# Nanobody mutations against a DUF721 domain-containing protein

The target was a DUF721 domain-containing protein from Sunxiuqinia.

Target sequence: MRRSNTQKLSDILKDYIEENRLGKKLTEVDLIASWEKVVGPMIAKYTESLRINNGTLFVKSSSPALRSELVMMKEQLKARLNEQAGEDIIKEIIFR

Starting nanobody, numbered sequentially and not by an antibody scheme: QVQLQESGGGLVQPGGSLRLSCAASGSFSSIGFMGWYRQAPGKQREQVATIMRRGSTLYADSVKGRFTISRDNAKNTVYLQMNSLKPEDTAVYYCNAYFLDVSDRLYDSWGQGTQVTVSS

Predicted complex (target, then binder):
Amino acid sequence: MRRSNTQKLSDILKDYIEENRLGKKLTEVDLIASWEKVVGPMIAKYTESLRINNGTLFVKSSSPALRSELVMMKEQLKARLNEQAGEDIIKEIIFR
Amino acid sequence: QVQLQESGGGLVQPGGSLRLSCAASGSFSSIGFMGWYRQAPGKQREQVATIMRRGSTLYADSVKGRFTISRDNAKNTVYLQMNSLKPEDTAVYYCNAYFLDVSDRLYDSWGQGTQVTVSS
């Protein structure tokens, strides 16, 4: 069976991005897009900020009722977001 | 497998009302978010309303005050009451829902759509 050589190049590019400021910036952009895909545009509209630091995703929501419901789904949201990323980069989600 | 079936679409005059229904069936442990999207010809699909398991609702600005989303968790059904309909509400309306399976994984599914046409 044949395997694509593009997998090898993508691994090298991924390592380079993570070592530089560019990788951190790209991850935040990808995270915002993944959040909207996972929760939908309307819930994303009520999300004031998304930040990731040392594997912790900080989600600030302008709606206390929405925040309460999202907390109930925390582990499922984490799993879905990591699935979108293709790896387990999110270790924890904090809703504030 | 999970299936969503929309109903209640049709032709209505401006100022009229329609009630859409969407029933979920299949294999799942529970349903989280449920909602409605719409797509007019030549336009991108837009989210119209969402309702969370405990009843919190969000609406697009274009439909606030005219549309009401509700759900019946016992029937796994979401409803969209559309009042004061305008020609710009003409679109295919799609039901969307987020499901939890027995492995606690989150999935979403879409219905096939139901046509709403607002015309005199």

All structures and effects on binding were predicted by computation, and none was measured in the laboratory.

## CDR1 and CDR2 against the helix around target E69

Trial 1 introduced R54M into CDR2 of the starting design, the first parent. R54 had hydrogen-bonded to target S68, packed against E69 and M72, and bonded to E69 through its own backbone. Predicted binding was essentially unchanged, and the parent was retained. Methionine lost the S68 bond but kept the other contacts, suggesting that the charged tip of the arginine contributed little.

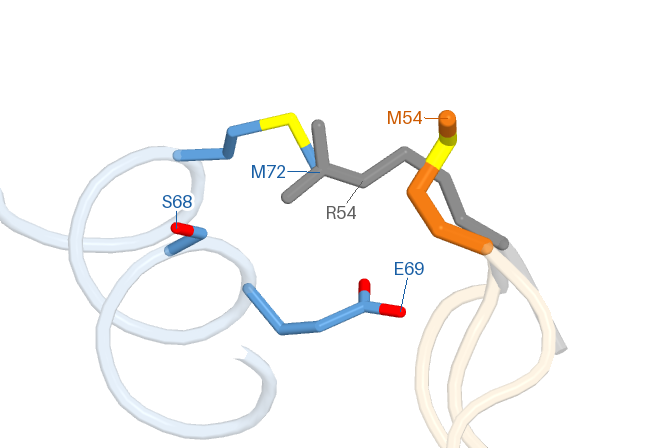
R54M beside target S68, E69 and M72, with the old side chain in gray, the new one in orange and target residues in blue. Only one of the repeated predictions is pictured each time, with dashes for its possible hydrogen bonds; some don't hold up in repeat predictions, and the text doesn't count them.

Trial 2 made the CDR1 mutation G32P, at a glycine that had no stable contact with the target. It was predicted to improve binding, and this design became the parent. Proline packed against target M73, while the neighboring binder F33 gave up target V39 and gained L66 and E69. A hydrogen bond to the target M42 backbone also passed from framework Q47 to Y37. Proline probably helped by adding a small nonpolar contact and restraining the loop that presents F33.

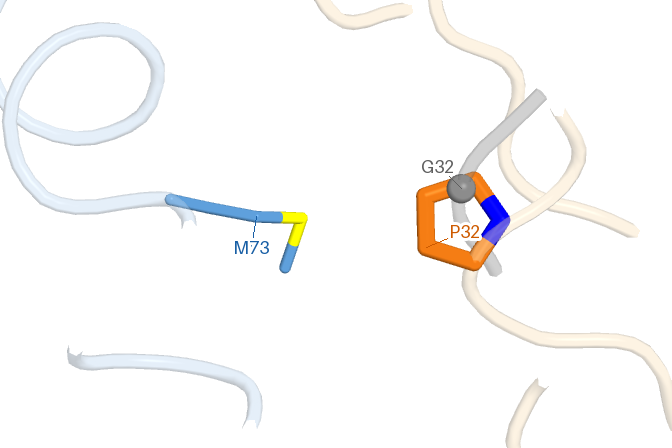
G32P and target M73.

Trial 3 combined F33H with L58I in CDR2. F33 had rested against target I43, L66, E69, L70 and M73, and L58 against M42 and Y46. Predicted binding was much weaker, and the pair was discarded. Histidine hydrogen-bonded to the target V39 backbone but kept only I43 of the former packing partners, and binder R53 lost its salt bridge to E69. I58 preserved the leucine's contacts and added L66. A polar ring in a largely hydrophobic patch was the likelier cause, although the mutations were not separated.

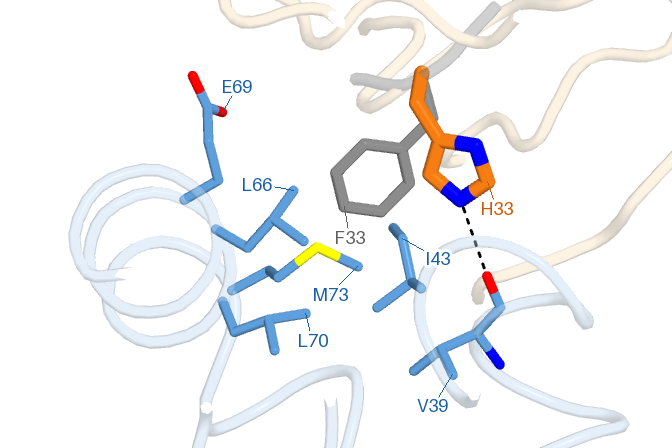
F33H among target V39, I43, L66, E69, L70 and M73.

## CDR3 and CDR1 around target V39, M73 and Q76

In trial 4, the CDR3 mutation Y98D replaced a tyrosine that hydrogen-bonded to the backbone of target K37, V38 and G40 and packed along V38, V39 and G40. The mutation was predicted to impair binding and was not kept. Aspartate made no lasting contact, and the nanobody shifted on the target, with framework Y37 losing its hold on P41 and M42. A short, negatively charged side chain probably could neither cover the valines nor donate hydrogen bonds to the backbone carbonyls at this helix end.

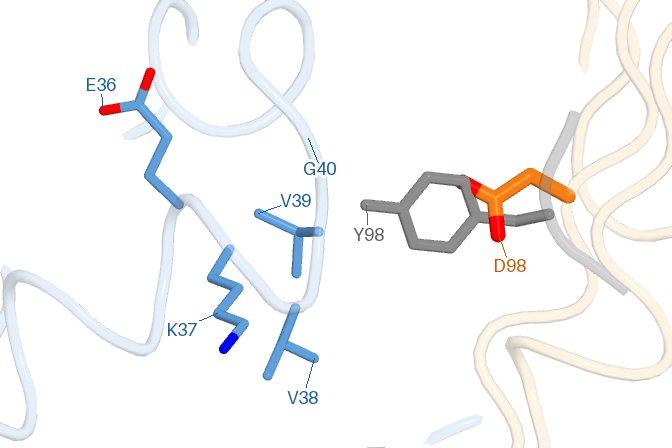
Y98D beside the target segment from E36 to G40.

Trial 5 tested P32L, replacing the proline that lay against target M73. Predicted binding was far weaker, so proline stayed. Leucine still packed on M73, and the only loss elsewhere was the packing of binder D104 on target Q76. These contacts did not explain so large an effect. Since both glycine and leucine fared worse, the benefit of proline may have come mainly from its constraint on the backbone.

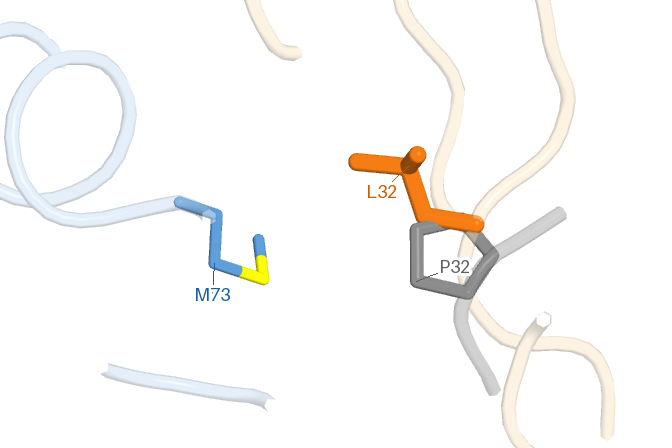
P32L and target M73.

Trial 6 paired Y98F with D104V, both in CDR3. Y98 had bonded to the target backbone between K37 and G40, while D104 had hydrogen-bonded to target Q76 and packed against it. Together they were predicted to impair binding, and neither was retained. Without the hydroxyl, F98 made no hydrogen bonds and packed only on V39, and V104 merely grazed Q76. Both positions lost polar contacts, so either could have been responsible.

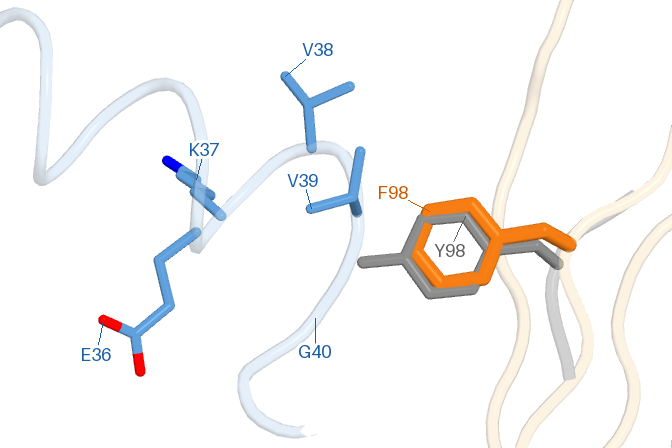
Y98F beside target K37, V38, V39 and G40.

Trial 7 introduced L100I at a CDR3 leucine that packed against target Q76. The mutation was predicted to leave binding about the same and was not adopted. Isoleucine also packed on Q76, as might be expected of a side chain with the same size and hydrophobicity but different branching.

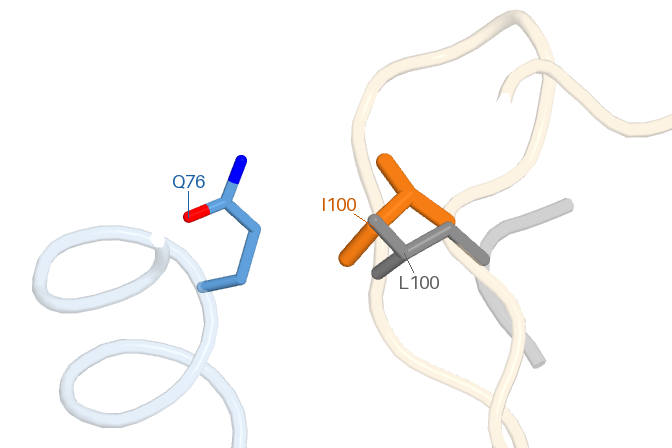
L100I and target Q76.

Trial 8 made Y98W, exchanging the tyrosine that lay along target V38, V39 and G40 and bonded to the nearby backbone. Predicted binding was comparable to that of the parent, which was kept. Tryptophan lost the hydrogen bonds but packed on V39 and G40 and reached R80. In the binder framework, Y37 gained packing on target M42 and Q47 bonded to K45. The broader packing may have offset the missing bonds.

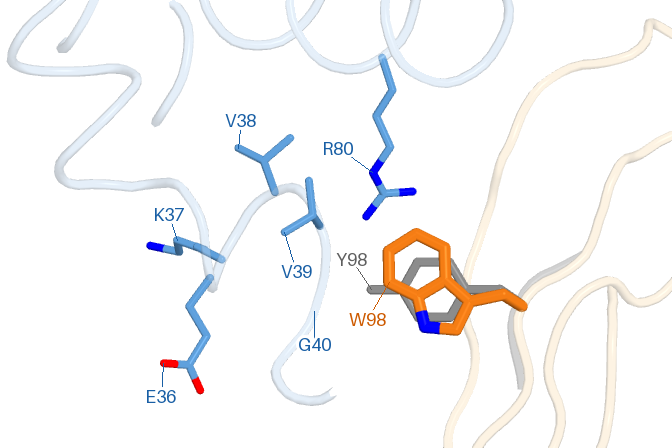
Y98W with target K37, V38, V39, G40 and R80.

Trial 9 combined the CDR3 mutations L106V and Y107I. L106 had hydrogen-bonded through its backbone to target R80, which Y107 touched only lightly. Predicted binding was weaker, and both were dropped. V106 only brushed target M73, and I107 made no stable contact. Binder D108 also lost its salt bridge to R80, and Y98 lost its contacts with G40. Adjacent β-branched residues may have altered the loop's shape and drawn it away from R80, though their separate effects were unknown.

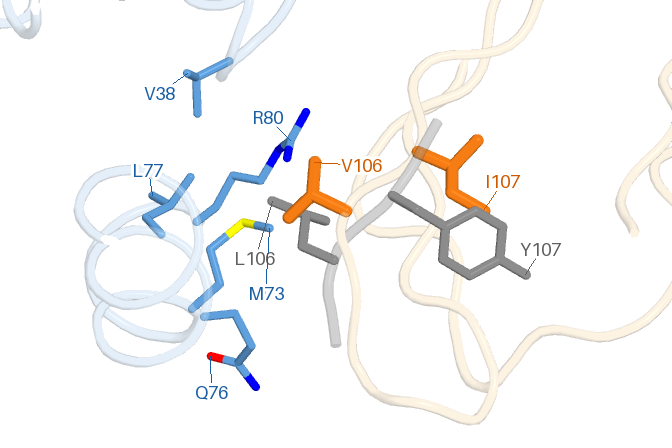
L106V and Y107I near target V38, M73, Q76, L77 and R80.

## CDR2 and CDR3 at target E69 and E83

In trial 10, R53T replaced the CDR2 arginine that formed a salt bridge with target E69. This was predicted to impair binding, so arginine was retained. Threonine scarcely reached E69, and binder M52 lost its packing on target A65. A short, neutral side chain evidently could not replace the charge pair, which may also have helped seat CDR2 against the helix.

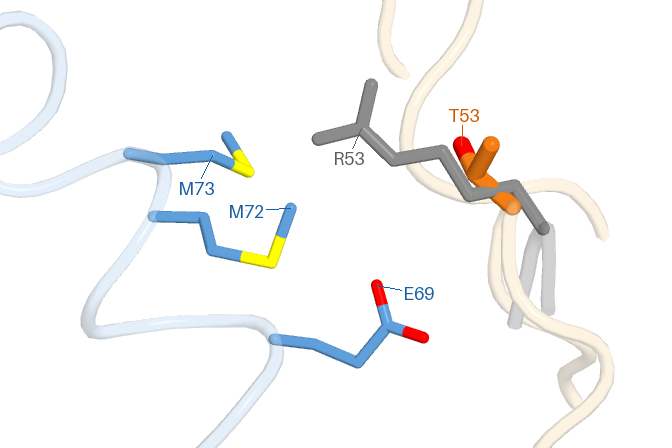
R53T with target E69, M72 and M73.

Trial 11 tested R105Y in CDR3, where the arginine formed a salt bridge with target E83. Predicted binding was weaker than for the parent, and the mutation was rejected. Tyrosine hydrogen-bonded to E83 and packed against it, but binder F33 lost its contacts with target L66 and E69. The neutral bond was probably a poorer match for glutamate than a positive charge, and the looser packing of F33 may have added to the cost.

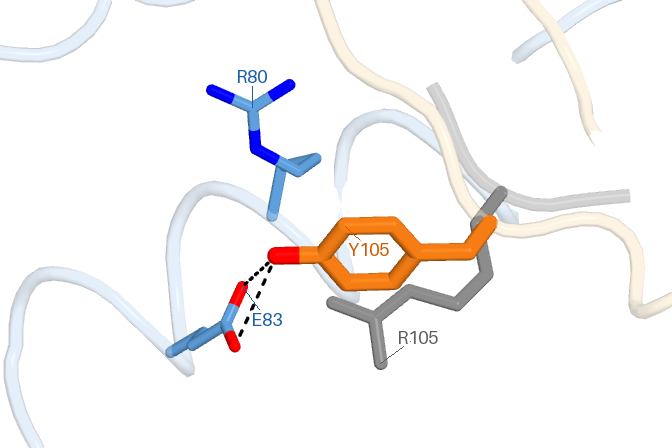
R105Y with target R80 and E83.

Trial 12 combined M52N with R105N. In CDR2, M52 had packed against target A65, L66 and E69, while R105 had paired with E83. The combination was predicted to impair binding severely and was discarded. The complex could not be modelled with confidence, so no new contacts could be assigned. Losing a hydrophobic contact and a salt bridge together was a plausible cause, but the share of each remained unknown.

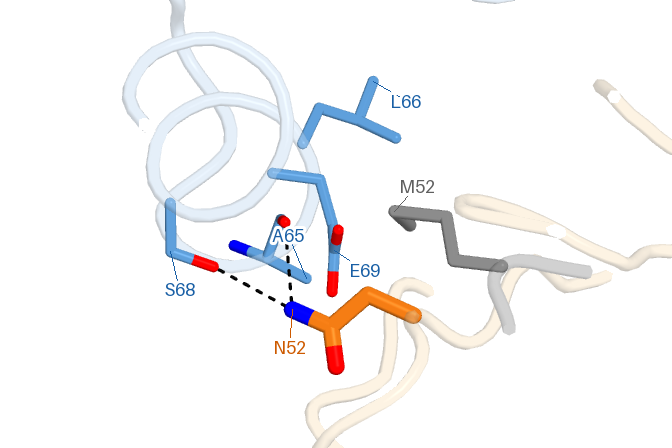
M52N with target A65, L66, S68 and E69.

Trial 13 made R54A, removing an arginine that in the current parent formed a salt bridge with target E69. Predicted binding stayed about level, and the parent was unchanged. Alanine made only marginal contact with E69, and binder L106 lost its backbone bond to target R80. As with methionine, the charge at position 54 appeared dispensable, perhaps because binder R53 already paired with the same glutamate.

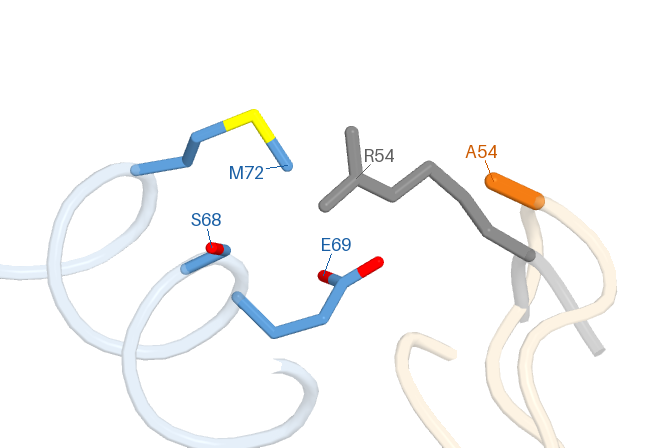
R54A with target S68, E69 and M72.

## The hydrophobic patch around target L66 and neighboring E69

Trial 14 paired F33M with S56Q in CDR2. F33 had covered target I43, L66, E69, L70 and M73, whereas S56 had only skimmed A65. Predicted binding was weaker, and the pair was not kept. Methionine packed on I43 alone. Q56 packed against L66 and E69 and bonded to E69 through its backbone, but binder R53 lost its salt bridge there. A flexible chain may have filled the patch less well than an aromatic ring, although a cost from Q56 could not be excluded.

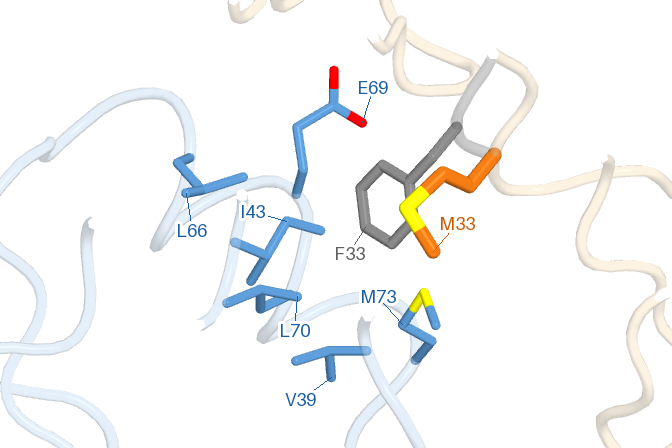
F33M among target V39, I43, L66, E69, L70 and M73.

Trial 15 introduced F33N and R54T, replacing the ring on the target's hydrophobic patch and an arginine paired with target E69. Predicted binding was far weaker, and the parent stood. No reliable binding arrangement emerged. Because position 54 had tolerated methionine and alanine, the small, polar asparagine at position 33 was the more likely cause, though neither mutation was tested alone.

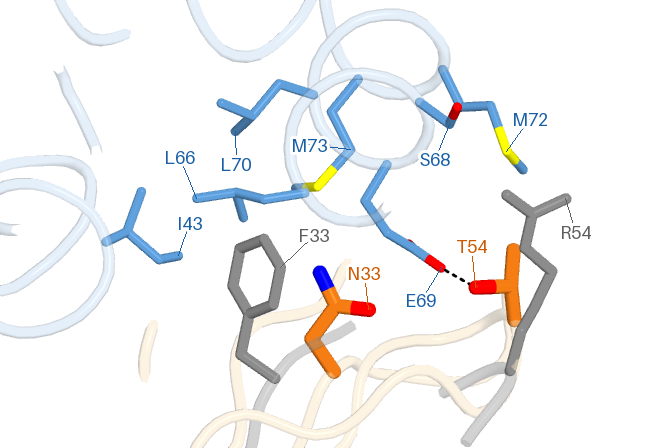
F33N and R54T with target I43, L66, S68, E69, L70, M72 and M73.

Trial 16 tested R53S, again at the arginine that formed a salt bridge with target E69. It was predicted to impair binding and was set aside. Serine hydrogen-bonded to E69, while framework Y37 lost its bond to the target M42 backbone. Taken with the threonine result, this suggested that the position needed the charge or reach of arginine, and that a hydrogen bond alone was insufficient.

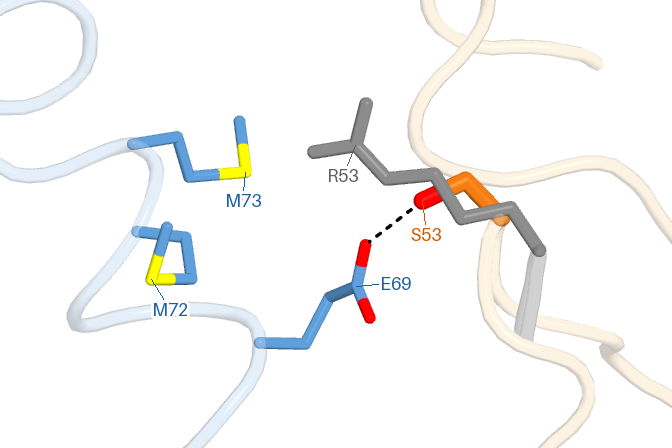
R53S with target E69, M72 and M73.

## CDR3 at target V39 and Q76, and CDR2 at L66

Trial 17 combined Y98R with F99Y in CDR3. Y98 had packed along target V38 to G40 and bonded to the backbone of K37, V38 and G40, while F99 had no stable target contact. Predicted binding was stronger, and this design became the parent. R98 hydrogen-bonded to the V38 and V39 backbone and packed on V39, whereas Y99 also stayed clear of the target. Framework D61 gained a salt bridge with target K45, binder D108 lost its own with R80, and the bond to the M42 backbone returned from Y37 to Q47. A positive hydrogen-bond donor probably suited the carbonyls at the helix end, but an indirect contribution from Y99 remained possible.

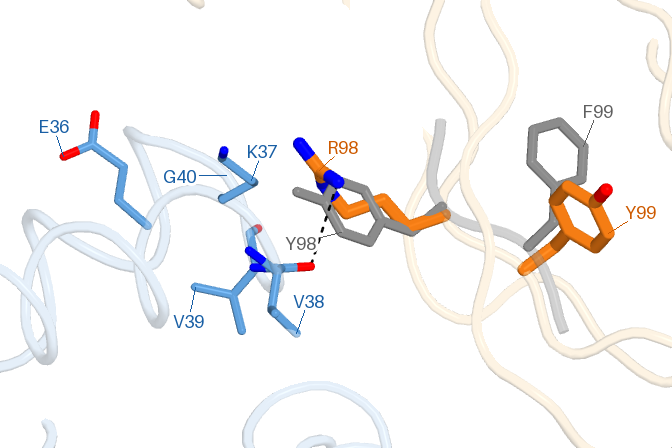
Y98R and F99Y beside the target segment from E36 to G40.

Trial 18 introduced M52F and R98T. M52 had packed on target A65, L66 and E69, and R98 had packed on V39 and bonded to the V38 and V39 backbone. The pair was predicted to impair binding greatly and was discarded. Threonine made no lasting contact, like aspartate before it. F52 packed on I43, L66 and E69, while binder F33 lost L66 and E69 and R53 lost its salt bridge. The new ring may have crowded its neighbors, and threonine was probably too short, but the effects could not be separated.

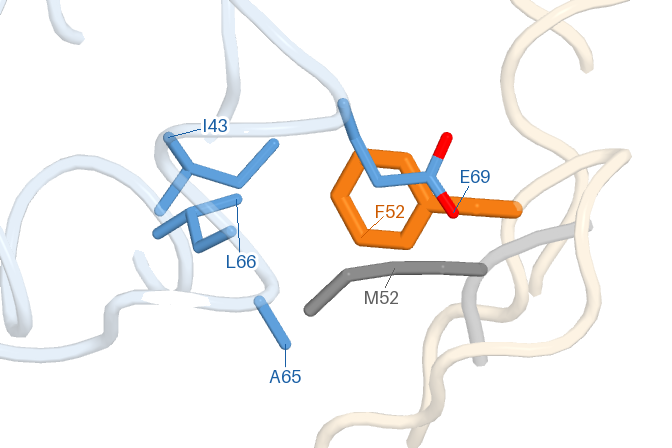
M52F with target I43, A65, L66 and E69.

Trial 19 repeated L100I, now in the parent carrying R98 and Y99, where the leucine still packed on target Q76. Here the mutation was predicted to improve binding, and it was kept. Isoleucine again packed on Q76, so the contacts did not explain the difference from trial 7. Its branching may have fitted the loop better once the preceding residues had changed.

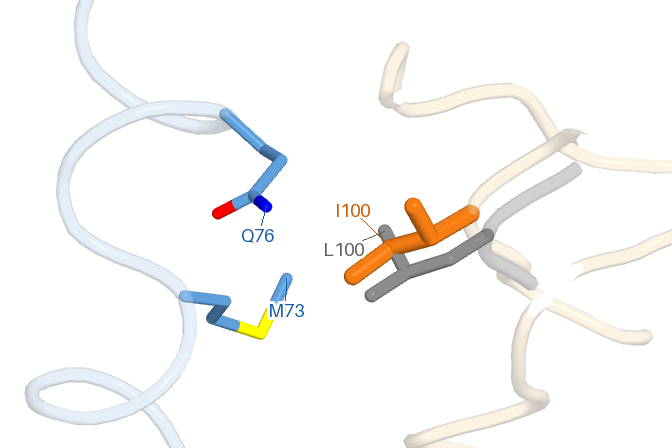
L100I with target M73 and Q76.

## The resulting design and the target's preferences

The best design carried G32P, Y98R, F99Y and L100I. Its predicted binding was much stronger than that of the starting nanobody, and its interface was modelled with confidence.

Final sequence: QVQLQESGGGLVQPGGSLRLSCAASGSFSSIPFMGWYRQAPGKQREQVATIMRRGSTLYADSVKGRFTISRDNAKNTVYLQMNSLKPEDTAVYYCNARYIDVSDRLYDSWGQGTQVTVSS

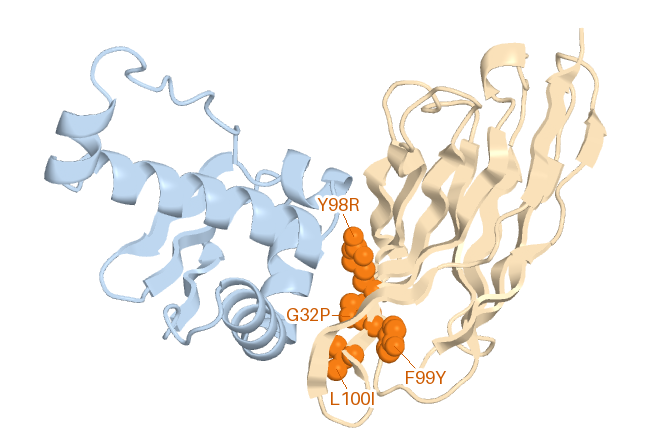
The final complex, with the target in pale blue, the binder in pale orange and the side chains that differ from the start as orange spheres.

The predictions favored a hydrophobic center, with binder F33 covering target I43, L66, L70 and M73, proline at position 32 beside it, and M52 on target A65 and L66. Around this center they favored R53 paired with target E69 and a long side chain at position 98 that reached target V39, with arginine doing best when accompanied by Y99. In that setting, isoleucine was preferred at position 100 against target Q76, which D104 also bound. Arginine was preferred to tyrosine at position 105, although its salt bridge to target E83 was not among the final contacts. Binder Y37, Q47, T50 and L58 covered target P41, M42 and Y46, but were never varied alone. Position 54 was tolerant.

The predictions disfavored leucine at position 32, short neutral residues at 53 and aspartate at 98. On the weaker evidence of paired mutations, they also argued against replacing F33 or M52, placing threonine at 98, combining F98 with V104, and making both 106 and 107 β-branched.